The target is precorrin-6Y C(5,15)-methyltransferase (decarboxylating) from Actinomycetes, possibly a single domain of it.

Target sequence: MPALRVVTGPAPDALAGLPAPDAVFVGGGVTAPGLLDGCWDALRPAGRLVVHAVTLESERELTLRHAALGGSLTRISVEHAEPLGSLTGWAPSRAVTQWAVTVPEAAGTDEPVPSGTPGEDAR

Starting minibinder: RRLIMIGPYRNPDGPMTDEQIRERARRVRRMVSRLNPDFSVEEVIAVPTPEPNTYLFIARLLAKEDQ

Structure prediction before any mutation:
């Protein structure tokens, strides 16, 4: 079984001894002040941020950030078959808006996706 | 190796108890393991945030077969 460690002090101070994450998934709390900025700043260059929103207020935050920072914006809708009286009907779940983005490489490494992918950038 | 941060998770009834933290950590481990089949989860770290009753979970992964 993998180890579980519980840190008693709060982020961000509690994160100081940890390497920058390669990926962050945010499943809620999108409108909390500083949350997404903190996640963005904590990620290593080329790290992935994936955020889900189910409210209009949260979706607005994601659309604003997508416009500013790029990435992909996806609307996900799912329906489940459920009883409808003596028959069966589709029951929709609340739609989820997903914003997925890669943090740019740092200026000191200013080479986007170099040899493994066709690149347009000059080196 | 890989570091994945998941959250935030808020407990509306107050700070998470030790058992609540363990249960959430198990869920994080299962999710991260399914999404990263070439890695094993070595550690899950539960980190409180400045928001009340709110936690981040950080999974530290090691590649299963490094050449």
């Amino acid at each position: 079984m993998p180890a579980l460690r519980v840190v008693t002090g709060p982020a961000p101070d509690a994160l100081a001894g940890l390497p920058a994450p390669d990926a962050v998934f945010v499943g809620g709390g999108v409108t909390a002040p500083g949350l997404l900025d903190g996640c963005w700043d904590a990620l290593r260059p080329a790290g992935r941020l994936v955020v889900h929103a189910v409210t209009l207020e949260s979706e607005r935050e994601l659309t604003l950030r997508h416009a500013a920072l790029g990435g992909s914006l996806t609307r996900i809708s799912v329906e489940h078959a459920e009883p409808l009286g003596s028959l069966t009907g589709w029951a929709p779940s609340r739609a989820v808006t997903q914003w997925a983005v890669t943090v740019p490489e740092a200026a000191g490494t200013d080479e986007p996706v170099p040899s493994g992918t066709p690149g347009e950038d000059a080196r | 190796r890989r570091l994945i941060m998941i959250g935030p998770y808020r407990n509306p009834d107050g700070p998470m108890t030790d058992e609540q933290i363990r249960e959430r950590a198990r869920r994080v481990r299962r999710m991260v393991s399914r999404l990263n089949p070439d890695f094993s989860v070595e550690e899950v770290i539960a980190v409180p945030t400045p928001e009340p009753n709110t936690y981040l979970f950080i999974a530290r992964l090691l590649a299963k077969e490094d050449q």

All structures and outcomes here are computed predictions, and none has been checked in the lab.

The first mutant carries p.Ala25Gln, and its predicted affinity is lower than that of the starting design, which serves as the reference. Ala25 sits in the binder's helix, against target Leu4. With glutamine there, the model cannot place the binder reliably. A long polar side chain probably fits poorly in a nonpolar spot that a methyl group fills.

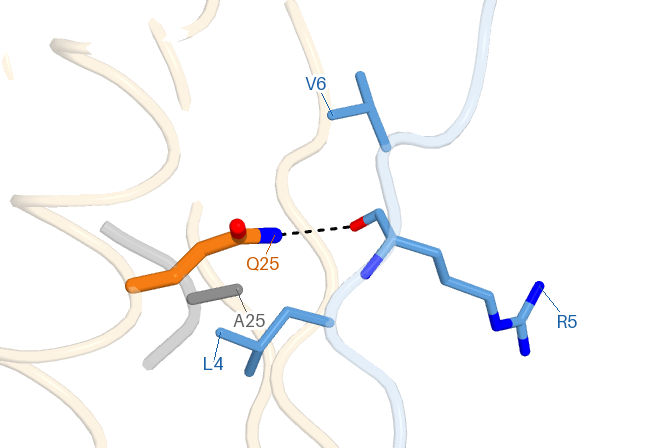
p.Ala25Gln beside target Leu4, Arg5 and Val6, with the old side chain in gray, the new one in orange and target residues in blue. Only one of the repeated predictions is pictured each time, with dashes for its possible hydrogen bonds; a bond that most other predictions lack is treated as absent in the text.

Combining p.Val44Met with p.Ala46Asp reduces predicted binding. Both positions lie on the binder's second strand, whose backbone hydrogen-bonds to target Ala3, Arg5 and Val7. Binder Val44 also touches target Leu4, and binder Ala46 touches target Val6. The mutant has no trustworthy pose. Extra bulk or a partly buried charge could upset this strand pairing, but the two effects cannot be separated.

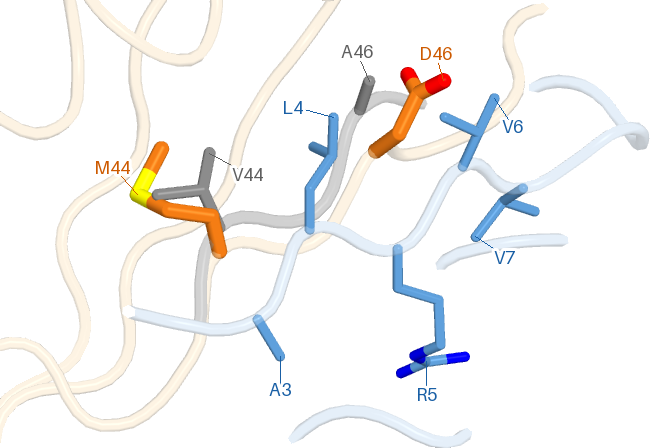
p.Val44Met and p.Ala46Asp overlaid on the reference pose, with target residues Ala3 to Val7.

The replacement p.Met5Ser is predicted to be deleterious. Met5, on the binder's first strand, pairs through its backbone with target Ala23 and Phe25 and rests its side chain on target Val24. Serine could make the same backbone bonds, yet the docking becomes uncertain, which suggests that the hydrophobic side chain matters too.

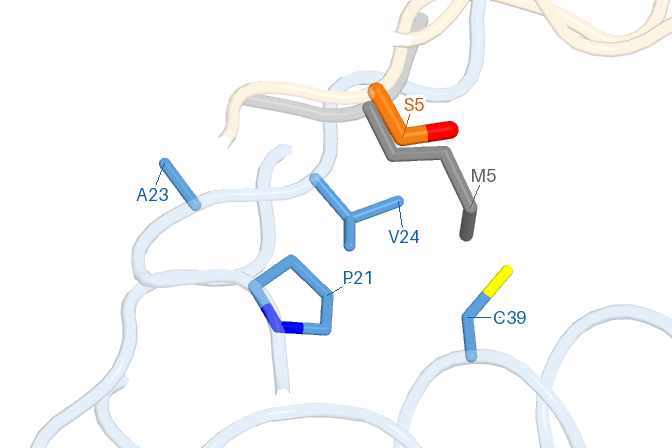
p.Met5Ser overlaid on the reference pose, near target Pro21, Ala23, Val24 and Cys39.

A mutant with both p.Met5Ser and p.Val47Gln is inferior by the score. Binder Val47, on the second strand, normally nestles among target Val7, Ala11 and Leu15, a greasy patch with little to offer an amide. No clear binding mode emerges, but the serine alone already has that effect, so the glutamine's share is unknown.

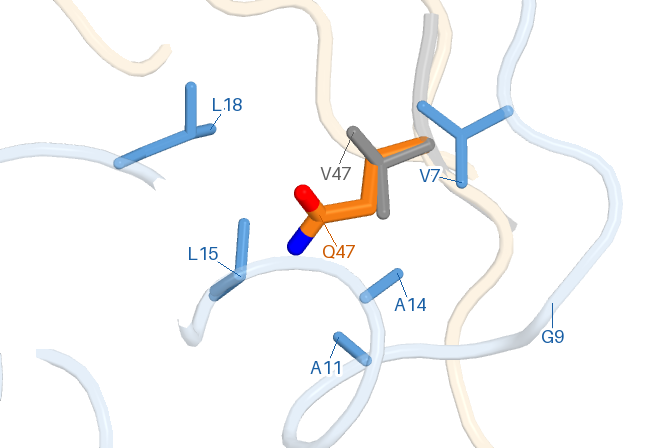
p.Val47Gln overlaid on the reference pose, among target Val7, Ala11, Ala14 and Leu15.

With p.Tyr9His, predicted binding is essentially unchanged. Neither ring makes a lasting contact with the target from this position on the binder's first strand, which fits a neutral result. The starting design remains the reference.

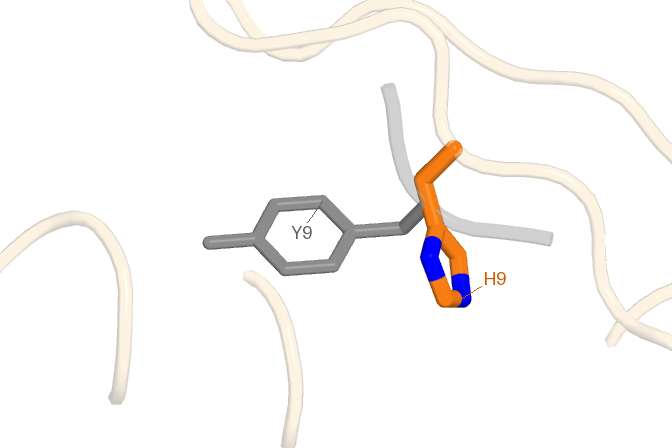
p.Tyr9His, with no target residue near enough to be drawn.

Predicted affinity is lower for p.Glu43Lys together with p.Thr49Asn. Glu43, on the binder's second strand, forms a salt bridge with target Arg5 and touches target Ala3, whereas binder Thr49, in a loop, only grazes target Pro10 and Ala11. The mutant cannot be docked with confidence. Putting a positive charge opposite an arginine is the likelier cause, though this pair does not isolate it.

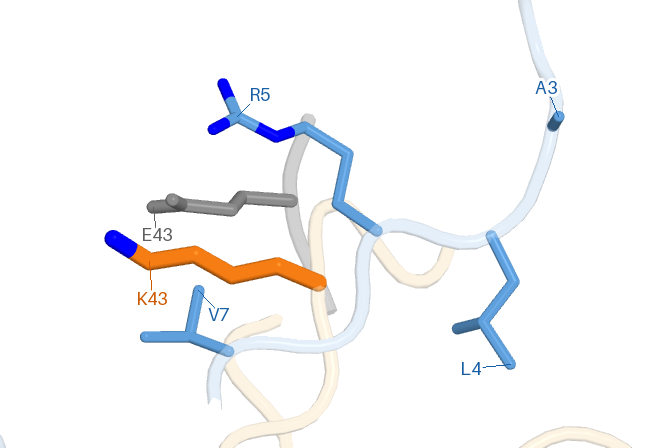
p.Glu43Lys next to target Ala3, Leu4, Arg5 and Val7.

On its own, p.Glu43Tyr reduces predicted binding and leaves the pose uncertain. Tyrosine is bulkier than glutamate and cannot form the salt bridge to target Arg5. Since no positive charge is introduced here, losing the acid may be enough to hurt.

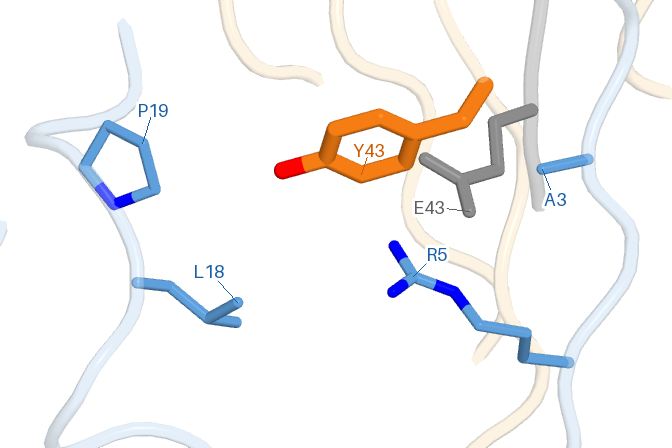
p.Glu43Tyr with target Ala3, Arg5, Leu18 and Pro19.

The single replacement p.Val47Asn is predicted to be deleterious. Valine's packing against target Val7, Ala11 and Leu15 gives way to an unresolved binding mode. Asparagine is similar in size, so the likely problems are its polarity and its weaker preference for strands.

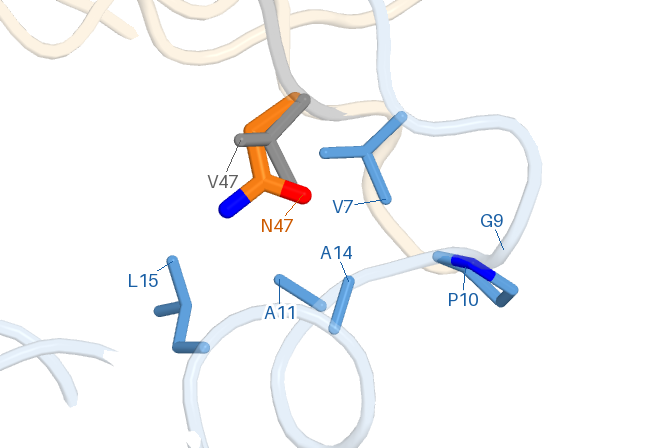
p.Val47Asn overlaid on the reference pose, near target Val7, Ala11, Ala14 and Leu15.

The pair p.Glu51Arg and p.Arg60Asp improves predicted binding, and this mutant becomes the reference. Binder loop residue 51 goes from brushing target Pro33 to brushing target Ala32. Position 60, on the binder's third strand, has no persistent target contact before or after. Elsewhere, binder Glu43 now packs against its salt-bridge partner, target Arg5. These small differences do not really explain the gain, and neither replacement can be credited alone.

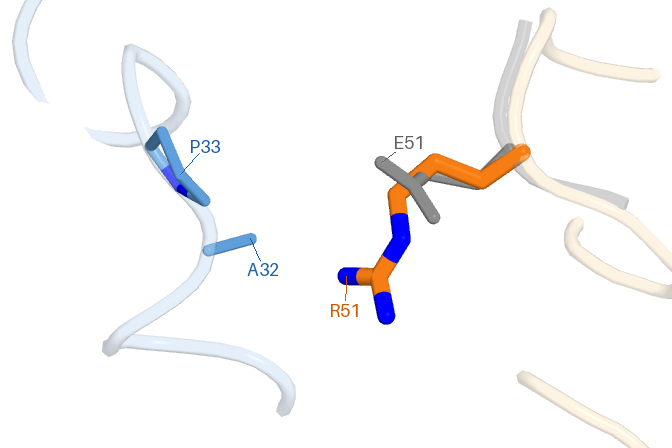
p.Glu51Arg beside target Ala32 and Pro33.

Adding p.Leu35Asp gives a higher predicted affinity, so it is carried forward too. Leu35, in the binder's helix, makes only glancing contact with target Pro118, and the aspartate has no stable partner on the target. A charged residue may suit a largely exposed site better than leucine, but the contacts offer no explanation.

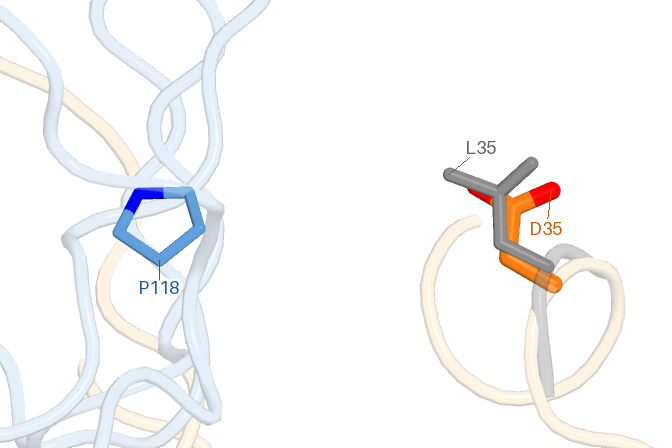
p.Leu35Asp and target Pro118.

Against this updated reference, p.Val47Ser sharply reduces predicted binding. Serine is too small and polar to reproduce valine's contacts with target Val7, Ala11 and Leu15, and the model finds no convincing placement. Taken with asparagine and glutamine, this points to a need for a nonpolar side chain at binder position 47.

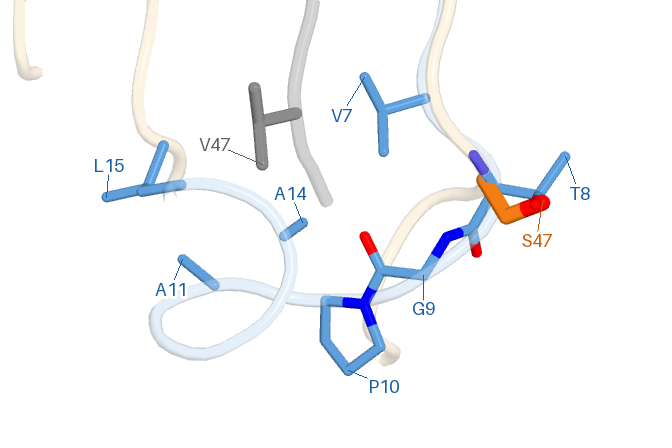
p.Val47Ser overlaid on the reference pose, with target Val7 to Ala11, Ala14 and Leu15.

The mutant p.Arg1Pro is far superior by the score and becomes the new reference. The binder's N-terminal arginine lies against target Pro19, while the proline only skims target Asp22. The larger change is next door: the pose shifts, and binder Arg2 takes over from binder Leu3 in packing on target Pro19 and Pro21 and pairing with the backbone of target Asp22. In effect, the first strand slides by one residue. The gain probably comes from this new register, since proline itself contributes so little contact.

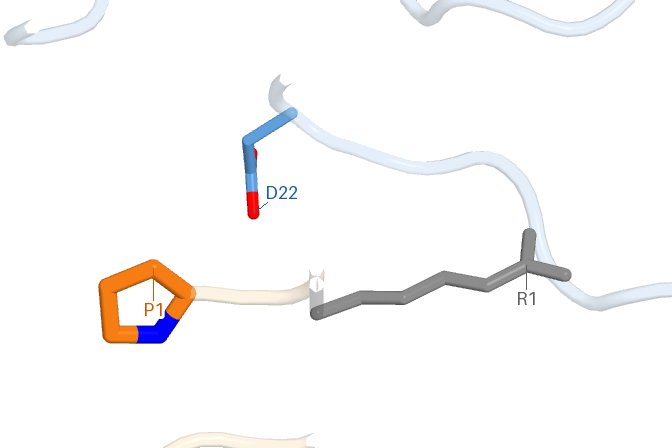
p.Arg1Pro near target Asp22, with the old binder superposed on the new pose.

Predicted affinity is much lower with p.Val41Tyr plus p.Pro50Tyr. Position 41, on the binder's second strand, has only marginal contact with target Pro2 either way. In the binder loop, Pro50 lies on target Pro33, whereas Tyr50 lies on target Pro10. The pose moves, and binder Leu3 reclaims target Pro19, Pro21 and Asp22 from binder Arg2. This return toward the earlier register may explain the loss, though either tyrosine could be responsible.

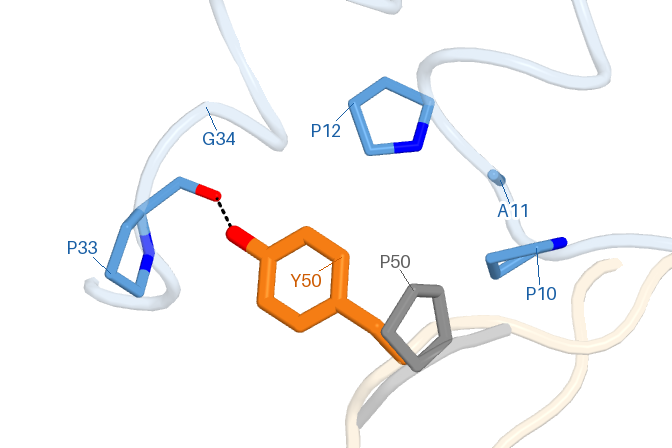
p.Pro50Tyr with target Pro10, Ala11, Pro12, Pro33 and Gly34, the old binder superposed on the new pose.

The replacement p.Leu3Thr is predicted to be strongly deleterious. In the reference, binder Leu3 leans on target Ala23. Threonine instead packs against target Pro21 and makes backbone hydrogen bonds to target Asp22 and Ala23, displacing binder Arg2, while binder Met5 returns to target Val24. The edited residue gains contacts, but apparently at the cost of the more favorable strand alignment.

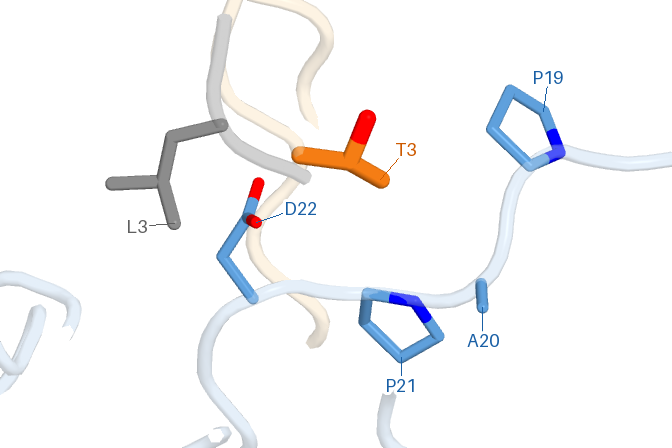
p.Leu3Thr beside target Pro19 to Asp22, with the old binder superposed on the new pose.

Together, p.Glu43Phe and p.Val44Leu greatly reduce predicted binding. Binder Leu44 keeps valine's backbone bonds to target Ala3 and Arg5. Binder Phe43 still touches target Ala3 but loses both the packing and the salt bridge with target Arg5. The pose also shifts, with binder Leu3 again taking the place of Arg2. The lost salt bridge fits the other mutants at position 43, although the leucine may contribute.

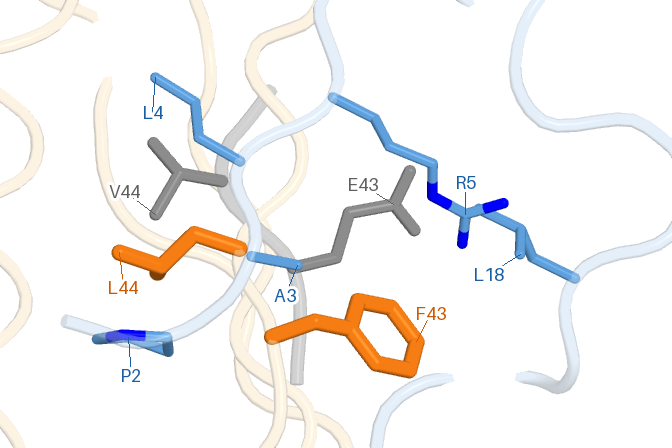
p.Glu43Phe and p.Val44Leu with target Pro2 to Arg5 and Leu18.

The combination of p.Arg2Met and p.Leu3Trp is far inferior by the score. Binder Met2 merely rests on target Asp22, giving up arginine's hydrogen bonds and its packing on target Pro19 and Pro21. Binder Trp3 moves into that site and also reaches target Leu18. Meanwhile, binder Ile4 leaves target Leu15, Leu18 and Pro21 for target Ala23. Whichever replacement drives the slip, the large ring does not seem to compensate for pulling isoleucine off that hydrophobic patch.

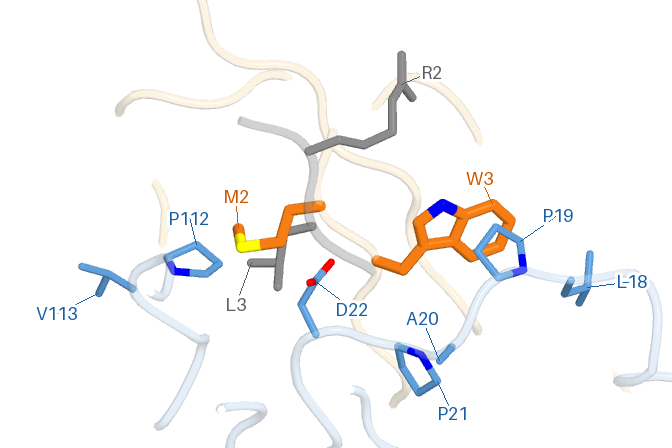
p.Arg2Met and p.Leu3Trp near target Leu18 to Asp22, Pro112 and Val113, with the old binder superposed on the new pose.

With p.Met5Asn, predicted affinity is much lower. In the current register, binder Met5 lies against Pro118 in the target's C-terminal tail, and the asparagine mutant has no dependable pose. As with serine, a shorter polar side chain probably cannot supply methionine's nonpolar packing, even though the partner residue now differs.

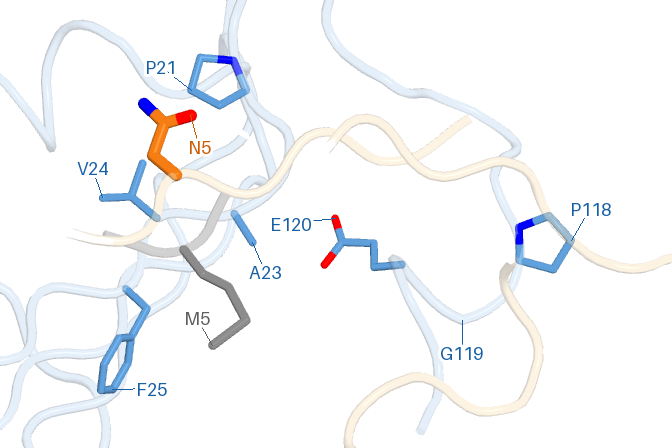
p.Met5Asn with target Pro21, Ala23 to Phe25 and Pro118 to Glu120.

The best design overall therefore carries p.Arg1Pro, p.Leu35Asp, p.Glu51Arg and p.Arg60Asp. Its predicted binding is greatly improved over the start, and its interface is modelled with confidence.

Final minibinder: PRLIMIGPYRNPDGPMTDEQIRERARRVRRMVSRDNPDFSVEEVIAVPTPRPNTYLFIADLLAKEDQ

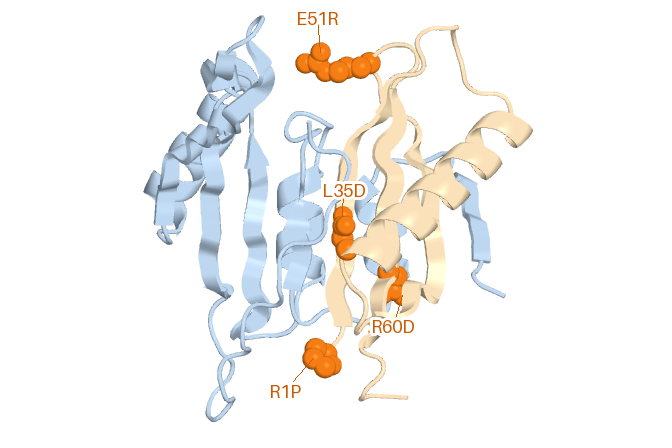
The final complex, with the target in pale blue, the binder in pale orange and side chains that differ from the start as orange spheres.

For this target, the predictions favor a binder that pairs backbone to backbone along two stretches. Binder Arg2, Ile4 and Ile6 run along target Asp22 to Gly27, and binder Val44 and Ala46 pair with target Ala3, Arg5 and Val7. The preferred register, seen with proline at binder position 1, puts binder Arg2 on target Pro19 and Pro21. It also lets binder Ile4 and Ile6 cover a hydrophobic surface made of target Leu15, Leu18, Val24 and Val26.

Around those strands, the models favor an acid at binder position 43 for target Arg5, a small residue at 25 against target Leu4, and nonpolar side chains such as Leu3, Met5 and Val47. In the final pose, binder Ile45, Leu56 and Ile58 add hydrophobic packing, binder Arg51 hydrogen-bonds to target Thr31, and binder Asp60 touches target Leu18, though none of these is tested alone. Binder position 9 tolerates histidine, and 35 does better with aspartate than leucine.

The predictions argue against polar residues at binder positions 5, 25 and 47, and against giving up the salt bridge at 43. They also disfavor changes that let the first strand slip back, even when the new side chain makes more contacts of its own.